Nanobody variants against a bacterial response regulator

Target, a bacterial response regulator: MKRVLMIDDEKEFCMVVKQNLEMKGDYRVDIATDGKSGIAAALHHKPDLILLDIIMPGMGGFDVLRELKNKRETTSIPVIMLTAVGSEEAKEKALGLYDEDYVVKPVLLSDLDAKIRTVLSRRF

Starting nanobody, numbered sequentially along the chain: EVQLVESGGGLVQPGRSLTLSCAASGFTISGRAMGWYRQAPGKQRELVAAIARRDLLFADSVKGRFTISRDNAKNSIYLQMNSLRPEDTALYYCAAFSADRDDWYWGQGTQVTVSS

Structure prediction before any mutation:
């Protein structure tokens, strides 16, 4: 059973993603609805992978990513960034500075599932 | 009591369009996660599209062909289905997610049949 942490401020969207991903197979999805609680959840649950929305009020996704990469306990956890369509600056930052994978919104369920499986196969 | 009533299904030729409607009663849809699921004969029910306050979720198979929208004044959501294909043939269900119950409310479904 792989543990996925989704960090996204839109709680009901997270619940929809969680329900649909868990129906596909071997995932447990935990949810955090802000950056600080997301970092705390990453430390506590030590998930196998993090889904991280870029656009969040307060502490945004890149701030969260920076914190996760700067902590020894979480730096090795793979992160998939959820980014808006046409956000070239966000894609450039994710790919160039932190070399993380991304999924472009609107989220395609099969693409998300496939990306998670691909990323996890690279890290184990 | 929560009710979801779908309409707009029918028989159409490949390449044509349909709009499905789902009228909700017993709750306000504003900000609520809602969606469209479908079930073809011999297959499991699958997601088509979901809409929450800000974000959308789609099945891969409908990318670029289907759109989902919300009209809060009519307490309804819609599925615009363009470029229909025979594999889109299914019973289409409206659903609303309730975090309090950790469960979906479901409509009765509206049939879409895409055939020559």
């Amino acid at each position: 059973m792989k543990r996925v942490l989704m960090i996204d401020d839109e709680k009901e969207f997270c619940m929809v993603v969680k329900q649909n991903l868990e129906m596909k197979g071997d995932y447990r999805v935990d949810i955090a609805t802000d950056g600080k609680s997301g970092i705390a959840a990453a430390l506590h649950h030590k998930p196998d992978l993090i889904l991280l929305d870029i656009i969040m009020p307060g502490m945004g996704g890149f701030d969260v990513l920076r914190e996760l990469k700067n902590k020894r306990e979480t730096t090795s956890i793979p992160v998939i960034m959820l980014t808006a369509v046409g956000s070239e600056e966000a894609k450039e930052k994710a790919l160039g500075l932190y070399d993380e994978d991304y999924v472009v919104k609107p989220v395609l369920l099969s693409d998300l599932d496939a990306k998670i499986r691909t990323v996890l196969s690279r890290r184990f | 009591e929560v009710q979801l009533v779908e309409s707009g299904g029918g028989l159409v030729q490949p390449g044509r369009s349909l709009t499905l409607s789902c009228a909700a009663s017993g709750f306000t849809i504003s900000g609520r996660a809602m969606g469209w699921y479908r079930q073809a004969p011999g297959k499991q029910r699958e997601l088509v599209a979901a809409i929450a306050r800000r974000d959308l979720l789609f099945a891969d198979s409908v990318k670029g062909r289907f759109t989902i929208s919300r009209d809060n004044a009519k307490n309804s959501i819609y599925l615009q289905m363009n470029s229909l294909r025979p594999e889109d043939t299914a019973l289409y269900y409206c659903a609303a997610f309730s975090a309090d119950r950790d469960d979906w409310y479901w409509g009765q479904g509206t049939q879409v049949t895409v055939s020559s």

All structures and binding outcomes here are computed predictions, not measurements.

1. Do G31→L, A50→G and L57→G together raise, lower or preserve binding relative to the starting design, our first reference? Binder G31 and A50 only graze target E12 and V16, respectively, while L57 in CDR2 rests against target V17, V107 and L109. They lower predicted binding sharply, and the reference stays. No reliable bound structure emerges. Removing leucine from a hydrophobic patch is a plausible cause, though the substitutions are not tested separately.

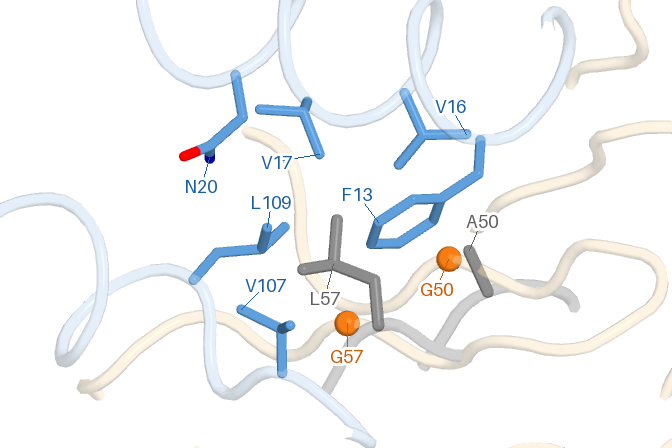
L57→G and A50→G near target V16, V17, V107 and L109, with old side chains gray, new ones orange and target residues blue. In every panel, a dashed line is a polar contact in that particular model; the text counts only contacts that most of the models share.

2. Is binding stronger or weaker with D55→S? In CDR2, D55 touches target F13 and forms a salt bridge with target K105, but lies near the target's acidic D8, E10 and D53. Neither: the prediction is about equal, so D55 stays. Serine keeps the F13 contact and hydrogen-bonds to target E10. Relief from charge repulsion may offset the lost salt bridge.

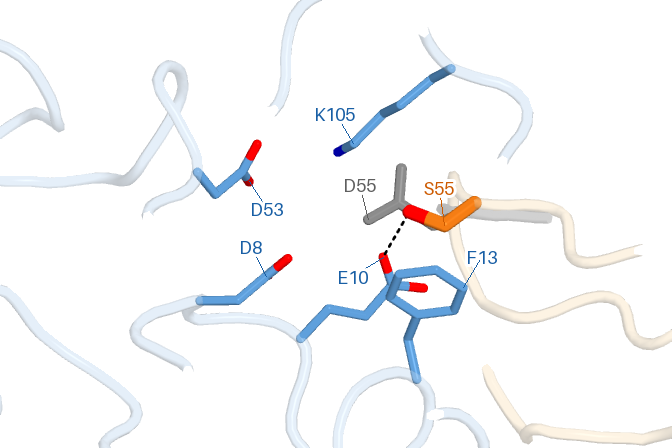
D55→S beside target D8, E10, F13, D53 and K105.

3. Would swapping the reference for the R53→T, S98→D variant improve binding? Binder R53 lies against target E10 and makes a backbone hydrogen bond to it; S98 in CDR3 has no steady partner. Yes, an improvement is predicted, and this becomes the reference. T53 keeps only the backbone bond, D98 also lacks a steady partner, and binder W104 gains a hydrogen bond to target Q19. That bond also appears in variant 2, so the contacts do not clearly explain the gain.

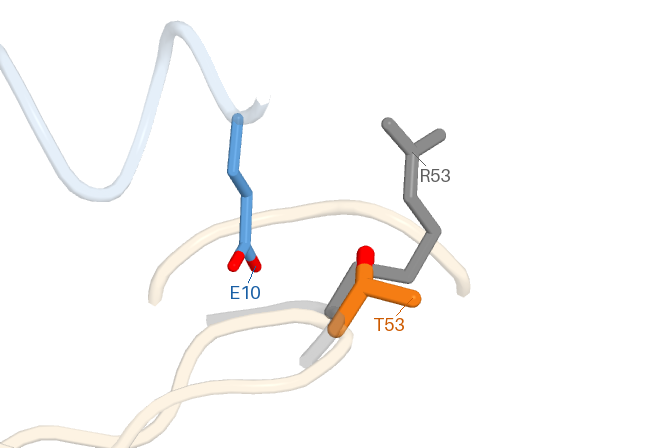
R53→T beside target E10.

4. Would R54→G hurt binding? This CDR2 arginine forms salt bridges with target D8, D9 and D53 and a backbone hydrogen bond to target E10. Yes, it is predicted to hurt, and R54 stays. Glycine makes no lasting contact, and neighboring T53 loses its own bond to E10. The arginine's positive charge probably anchors the loop in this acidic cluster.

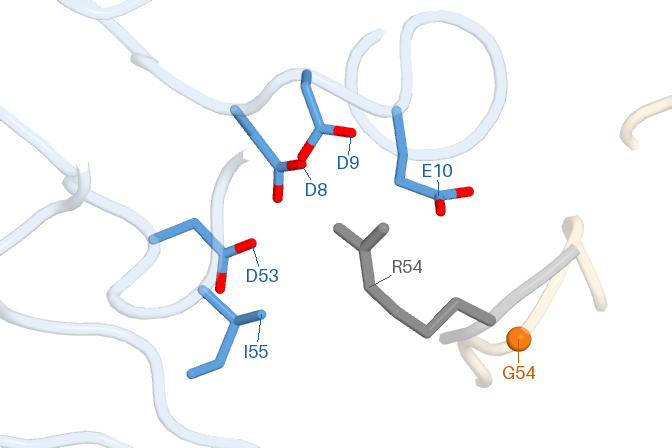
R54→G with target D8, D9, E10, D53 and I55.

5. Is D55→E likely to strengthen binding? D55 contacts target F13 and K105 at the edge of the acidic cluster. No, the model has it weaker, and the reference holds. Glutamate keeps both the K105 salt bridge and the like-charged neighbors, while binder R54 loses its bridge to target D8 and binder A33 its backbone bond to target E12. The longer side chain may nudge the interface out of alignment.

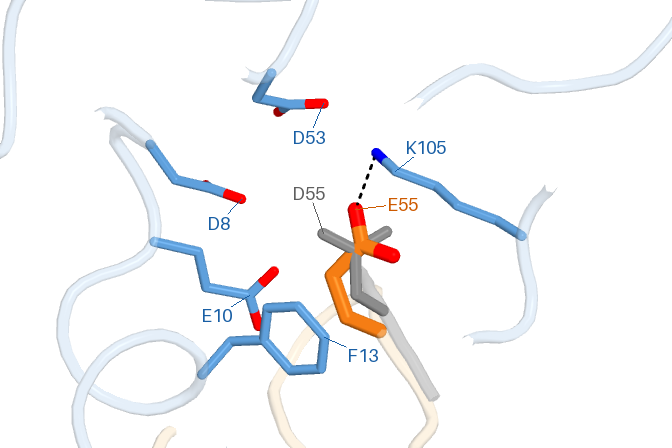
D55→E among target D8, E10, F13, D53 and K105.

6. Does L56→V make the binder less effective? L56 in CDR2 leans on target P106 and pairs backbone to backbone with target V107. No, it is predicted to be more effective, and V56 is carried forward. The backbone bond survives, the P106 contact goes, and binder A99 now touches target M15. Valine favors an extended backbone, which may steady the pairing.

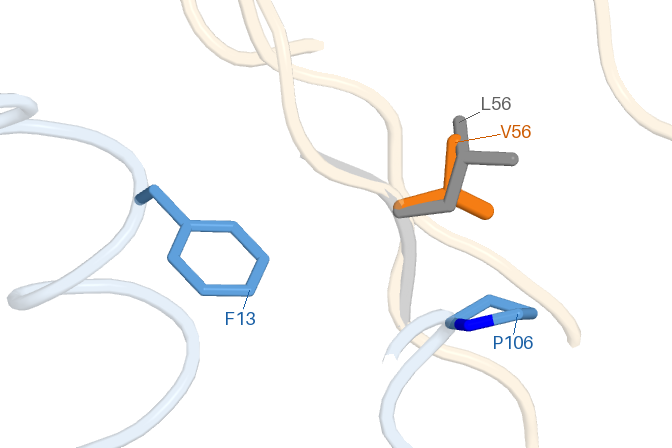
L56→V near target F13 and P106.

7. Do A52→F, F58→Y and A99→T raise, lower or preserve binding? Binder A52 touches target F13, and A99 touches target E12 and M15. Binder F58 lies on target P106 and L108, with backbone bonds to target V107 and L109. They lower predicted binding and are dropped. F52 spreads over target E12, F13 and V16, T99 shifts to target K11, and both Y58 and framework D60 lose hydrogen bonds to the L109 backbone. Loosening there may outweigh the added contacts, but no single substitution can be blamed.

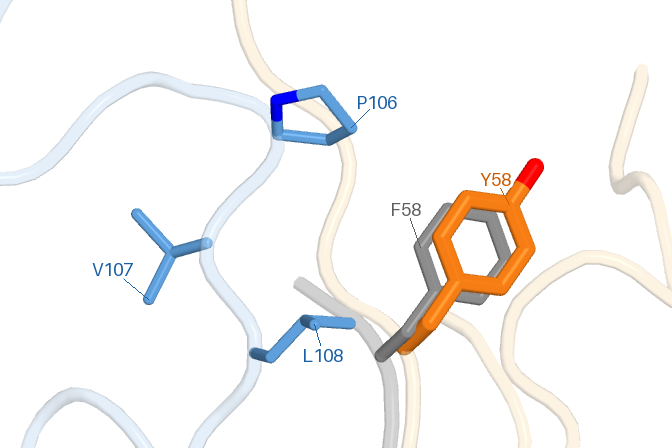
F58→Y alongside target P106, V107 and L108.

8. Is the T53→N, D102→L, W104→Y variant stronger or weaker? T53 has a backbone bond to target E10. In CDR3, D102 touches target M15, while W104 covers target V16 and hydrogen-bonds to target Q19. Much weaker, by prediction, so the reference stands. The model finds no dependable placement, leaving the cause open. One possibility is that tyrosine cannot replace the larger tryptophan ring against the target helix.

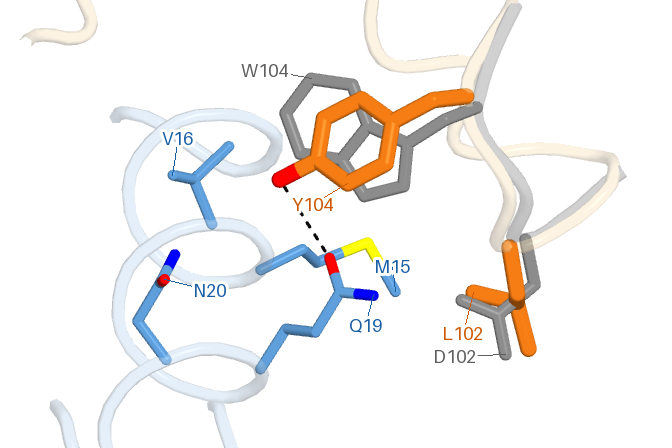
W104→Y and D102→L near target M15, V16, Q19 and N20.

9. Would adopting F97→L improve on the reference? F97 in CDR3 sits against target E12 and M15. Yes, predicted binding improves, and this variant takes over. Leucine keeps both partners, while binder A52 gains contact with target E10 and binder L57 with target V16. A smaller hydrophobic side chain may let the binder settle more closely on the helix.

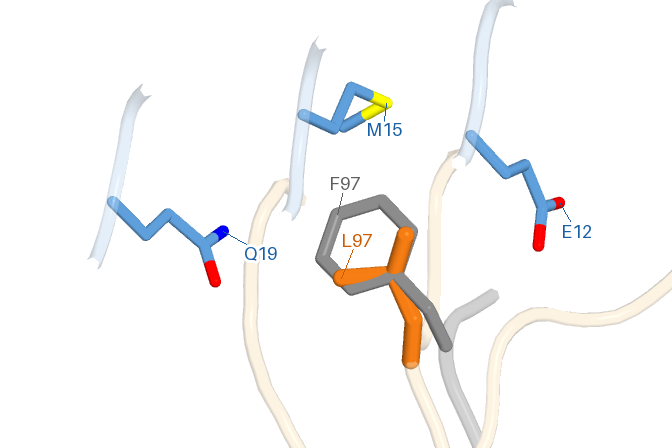
F97→L with target E12, M15 and Q19.

10. Would D55→S hurt binding in the present reference? D55 still touches target F13 and pairs with target K105 amid acidic neighbors. No, little effect is predicted, and D55 remains. Serine again trades the salt bridge for a hydrogen bond to target E10, and binder R54 loses its bridge to target D8. A small polar residue seems sufficient here, even without a charge.

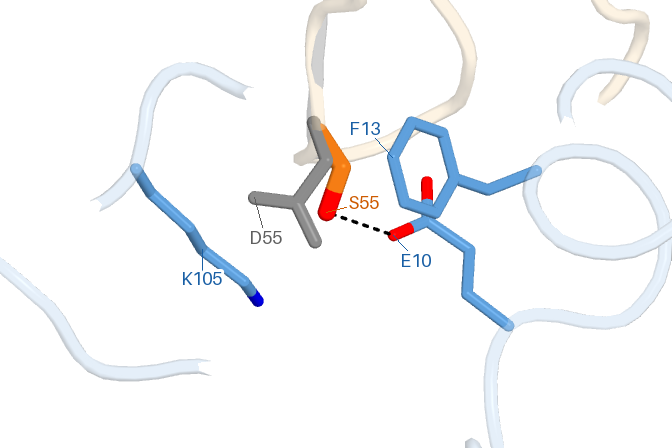
D55→S beside target E10, F13 and K105.

11. Are R32→K, F58→L and A99→S likely to strengthen binding? R32 in CDR1 only brushes target E12, F58 touches target P106 and bonds to the target backbone at V107 and L109, and A99 contacts target E12 and M15. Yes, stronger binding is predicted, and all three enter the reference. L58 keeps the backbone bonds and rests on target L108, while K32 and S99 make only glancing contact. Leucine may fit this stretch better, although its contribution is not isolated.

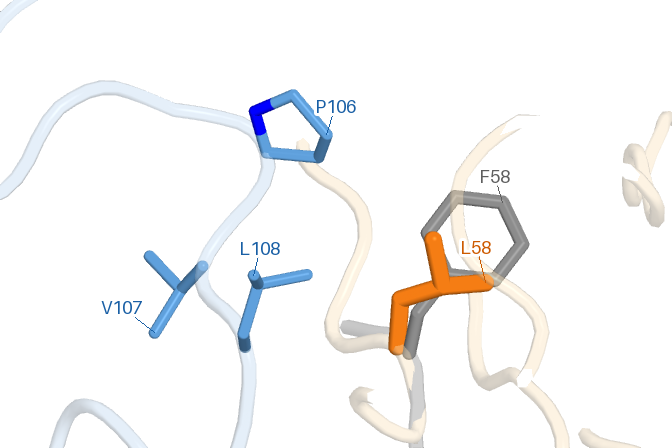
F58→L alongside target P106, V107 and L108.

12. Does D55→F render the binder less effective? D55 has its salt bridge to target K105, backbone bond to target E10 and contact with target F13. Yes, far less effective in the model, so the reference is kept. Phenylalanine loses those polar links and lies on target E12, F13 and V16, while framework Y37 loses its hydrogen bond to target N20. The ring probably fits poorly at this charged site and shifts the binder.

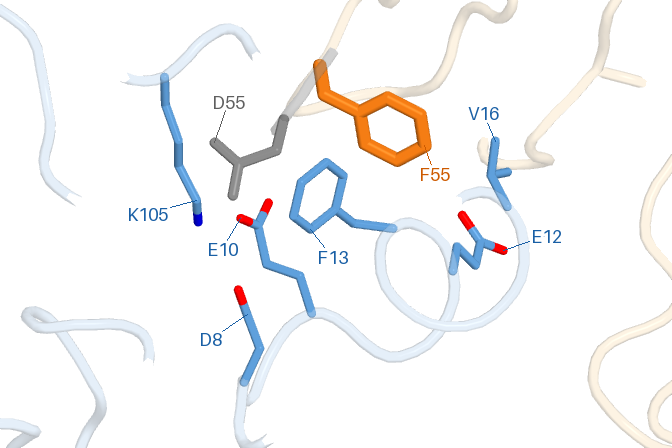
D55→F with target D8, E10, E12, F13, V16 and K105.

13. Does A52→Y raise, lower or preserve binding? A52 in CDR2 nestles against target E10, E12 and F13. It greatly lowers predicted binding, and alanine stays. Tyrosine touches the same residues, but binder T53 loses its bond to target E10, and R54 its salt bridges to target D8 and D9. The added bulk probably levers the loop away from the acidic cluster.

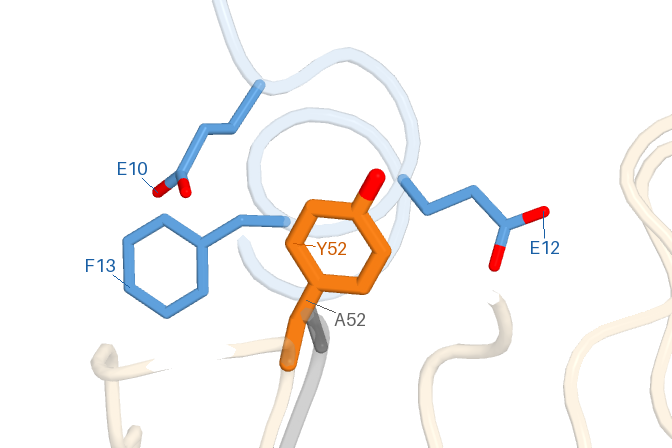
A52→Y against target E10, E12 and F13.

14. Is binding stronger or weaker with G31→N? G31 in CDR1 scarcely reaches target E12. Neither: it is computed to be about equal, and G31 remains. Asparagine makes equally little contact, suggesting that this position lies at the fringe of the interface.

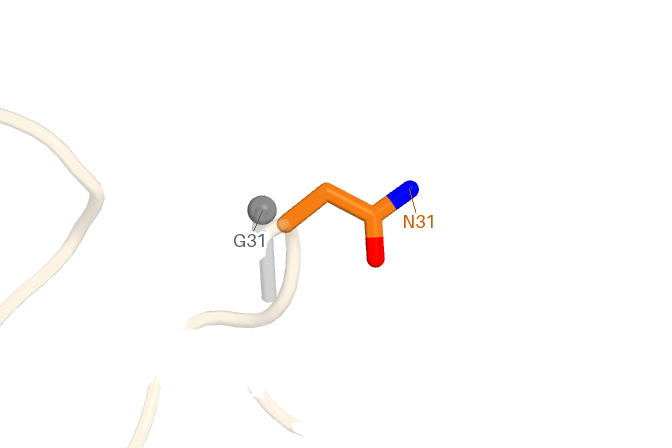
G31→N, with no target residue close enough to be drawn.

15. Would switching to the D102→F variant improve binding? D102 in CDR3 now hydrogen-bonds to target Q19. No, the prediction is a lateral change, and it is not adopted. Phenylalanine lies across target M15, K18 and Q19, but the hydrogen bond goes and binder A33 loses its hold on target E12. The gains and losses appear to cancel.

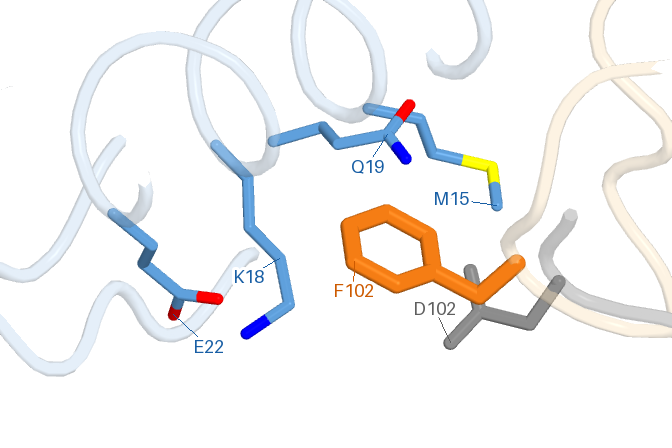
D102→F near target M15, K18, Q19 and E22.

16. Would D55→Y hurt how the binder sticks? D55 contacts target E10 and F13 and pairs its charge with target K105. Yes, it is predicted to hurt badly, and D55 is retained. Tyrosine touches the same residues and hydrogen-bonds to K105, but framework D60 loses contact with target L108 and L109. Since serine is tolerated while glutamate and both aromatics are not, size is a likelier cause than the missing charge.

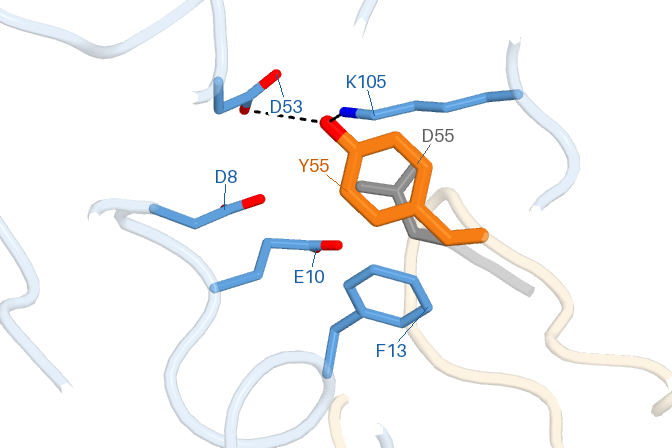
D55→Y among target D8, E10, F13, D53 and K105.

17. Are A50→K and R54→K likely to strengthen binding? A50 in CDR2 touches target V16, and R54 forms salt bridges with target D8, D9, E10 and D53. No, predicted binding is far weaker, and neither is kept. There is no trustworthy complex to inspect. K50 may force a long, charged side chain against a hydrophobic surface, and K54 may lack arginine's broad reach among the acids; either could be responsible.

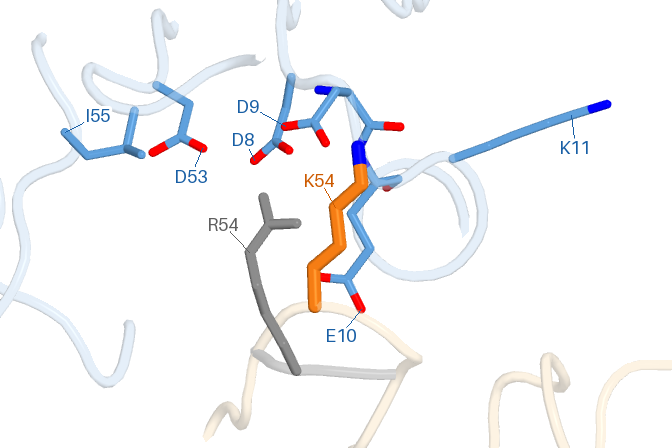
R54→K, laid onto the earlier design's pose, with target D8, D9, E10 and D53.

18. Does S99→Y make the binder less effective? S99 in CDR3 just skims target E12 and M15. No, it is predicted to be about equally effective, and S99 stays. Tyrosine settles on E12, but binder A33 loses its contacts there and W104 leaves target V16. The ring seems only to exchange one set of contacts for another.

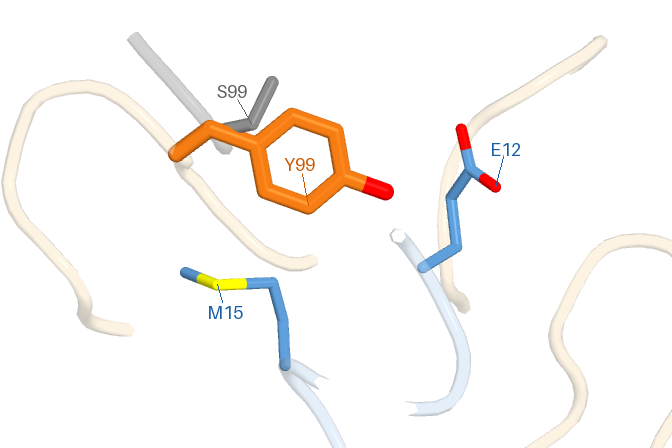
S99→Y beside target E12 and M15.

19. Do R54→N, L57→F and S99→M raise, lower or preserve binding? R54 engages the target's acidic cluster, L57 sits among target V16, N20, V107 and L109, and S99 grazes target E12 and M15. They lower predicted binding severely, leaving the reference unchanged. No convincing bound arrangement is found. Losing the arginine probably contributes, as in variant 4, and F57 may crowd its site, but their effects cannot be separated.

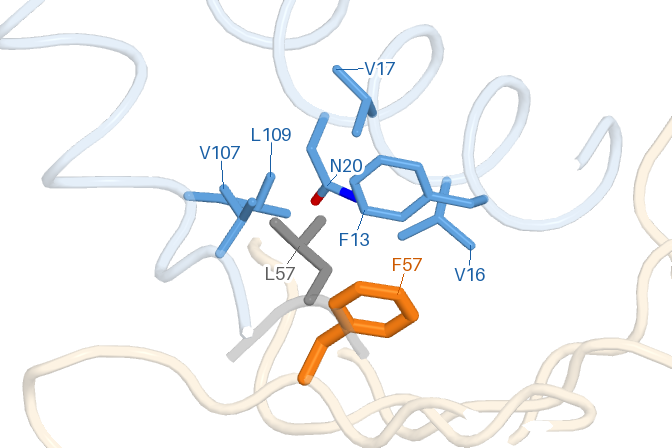
L57→F with target F13, V16, V17, N20, V107 and L109.

The best design overall is variant 11, which is predicted to bind far better than the start. It carries R32→K, R53→T, L56→V, F58→L, F97→L, S98→D and A99→S.

Its sequence: EVQLVESGGGLVQPGRSLTLSCAASGFTISGKAMGWYRQAPGKQRELVAAIATRDVLLADSVKGRFTISRDNAKNSIYLQMNSLRPEDTALYYCAALDSDRDDWYWGQGTQVTVSS

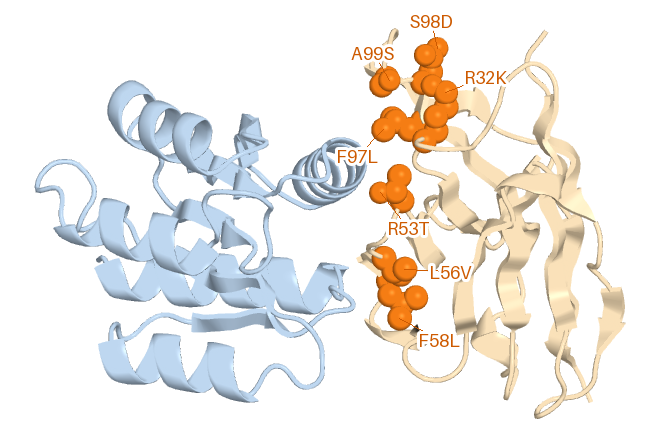
The whole final complex, with the target pale blue, the binder pale orange and side chains that differ from the start as orange spheres.

For this target, the predictions favor an interface carried mainly by CDR2. Binder position 54 does best with arginine reaching into target D8, D9, E10 and D53, with small residues nearby: alanine at 52 and aspartate or serine at 55. Binder positions 56 to 58 favor aliphatic side chains, with V56 and L58 pairing with the target backbone at V107 and L109, and L57 filling the adjacent hydrophobic patch. Of these three, only the valine is tested alone.

Along the target helix, the favored design places binder L97 on target M15, W104 on target V16 and Q19, and framework Y37 on target N20. Binder positions 31, 99 and 102 tolerate the single substitutions tried, without predicted gain. The predictions argue against removing R54 or enlarging residues 52 and 55. Less certainly, because the evidence comes from combined substitutions, they also argue against replacing binder A50, L57 or W104.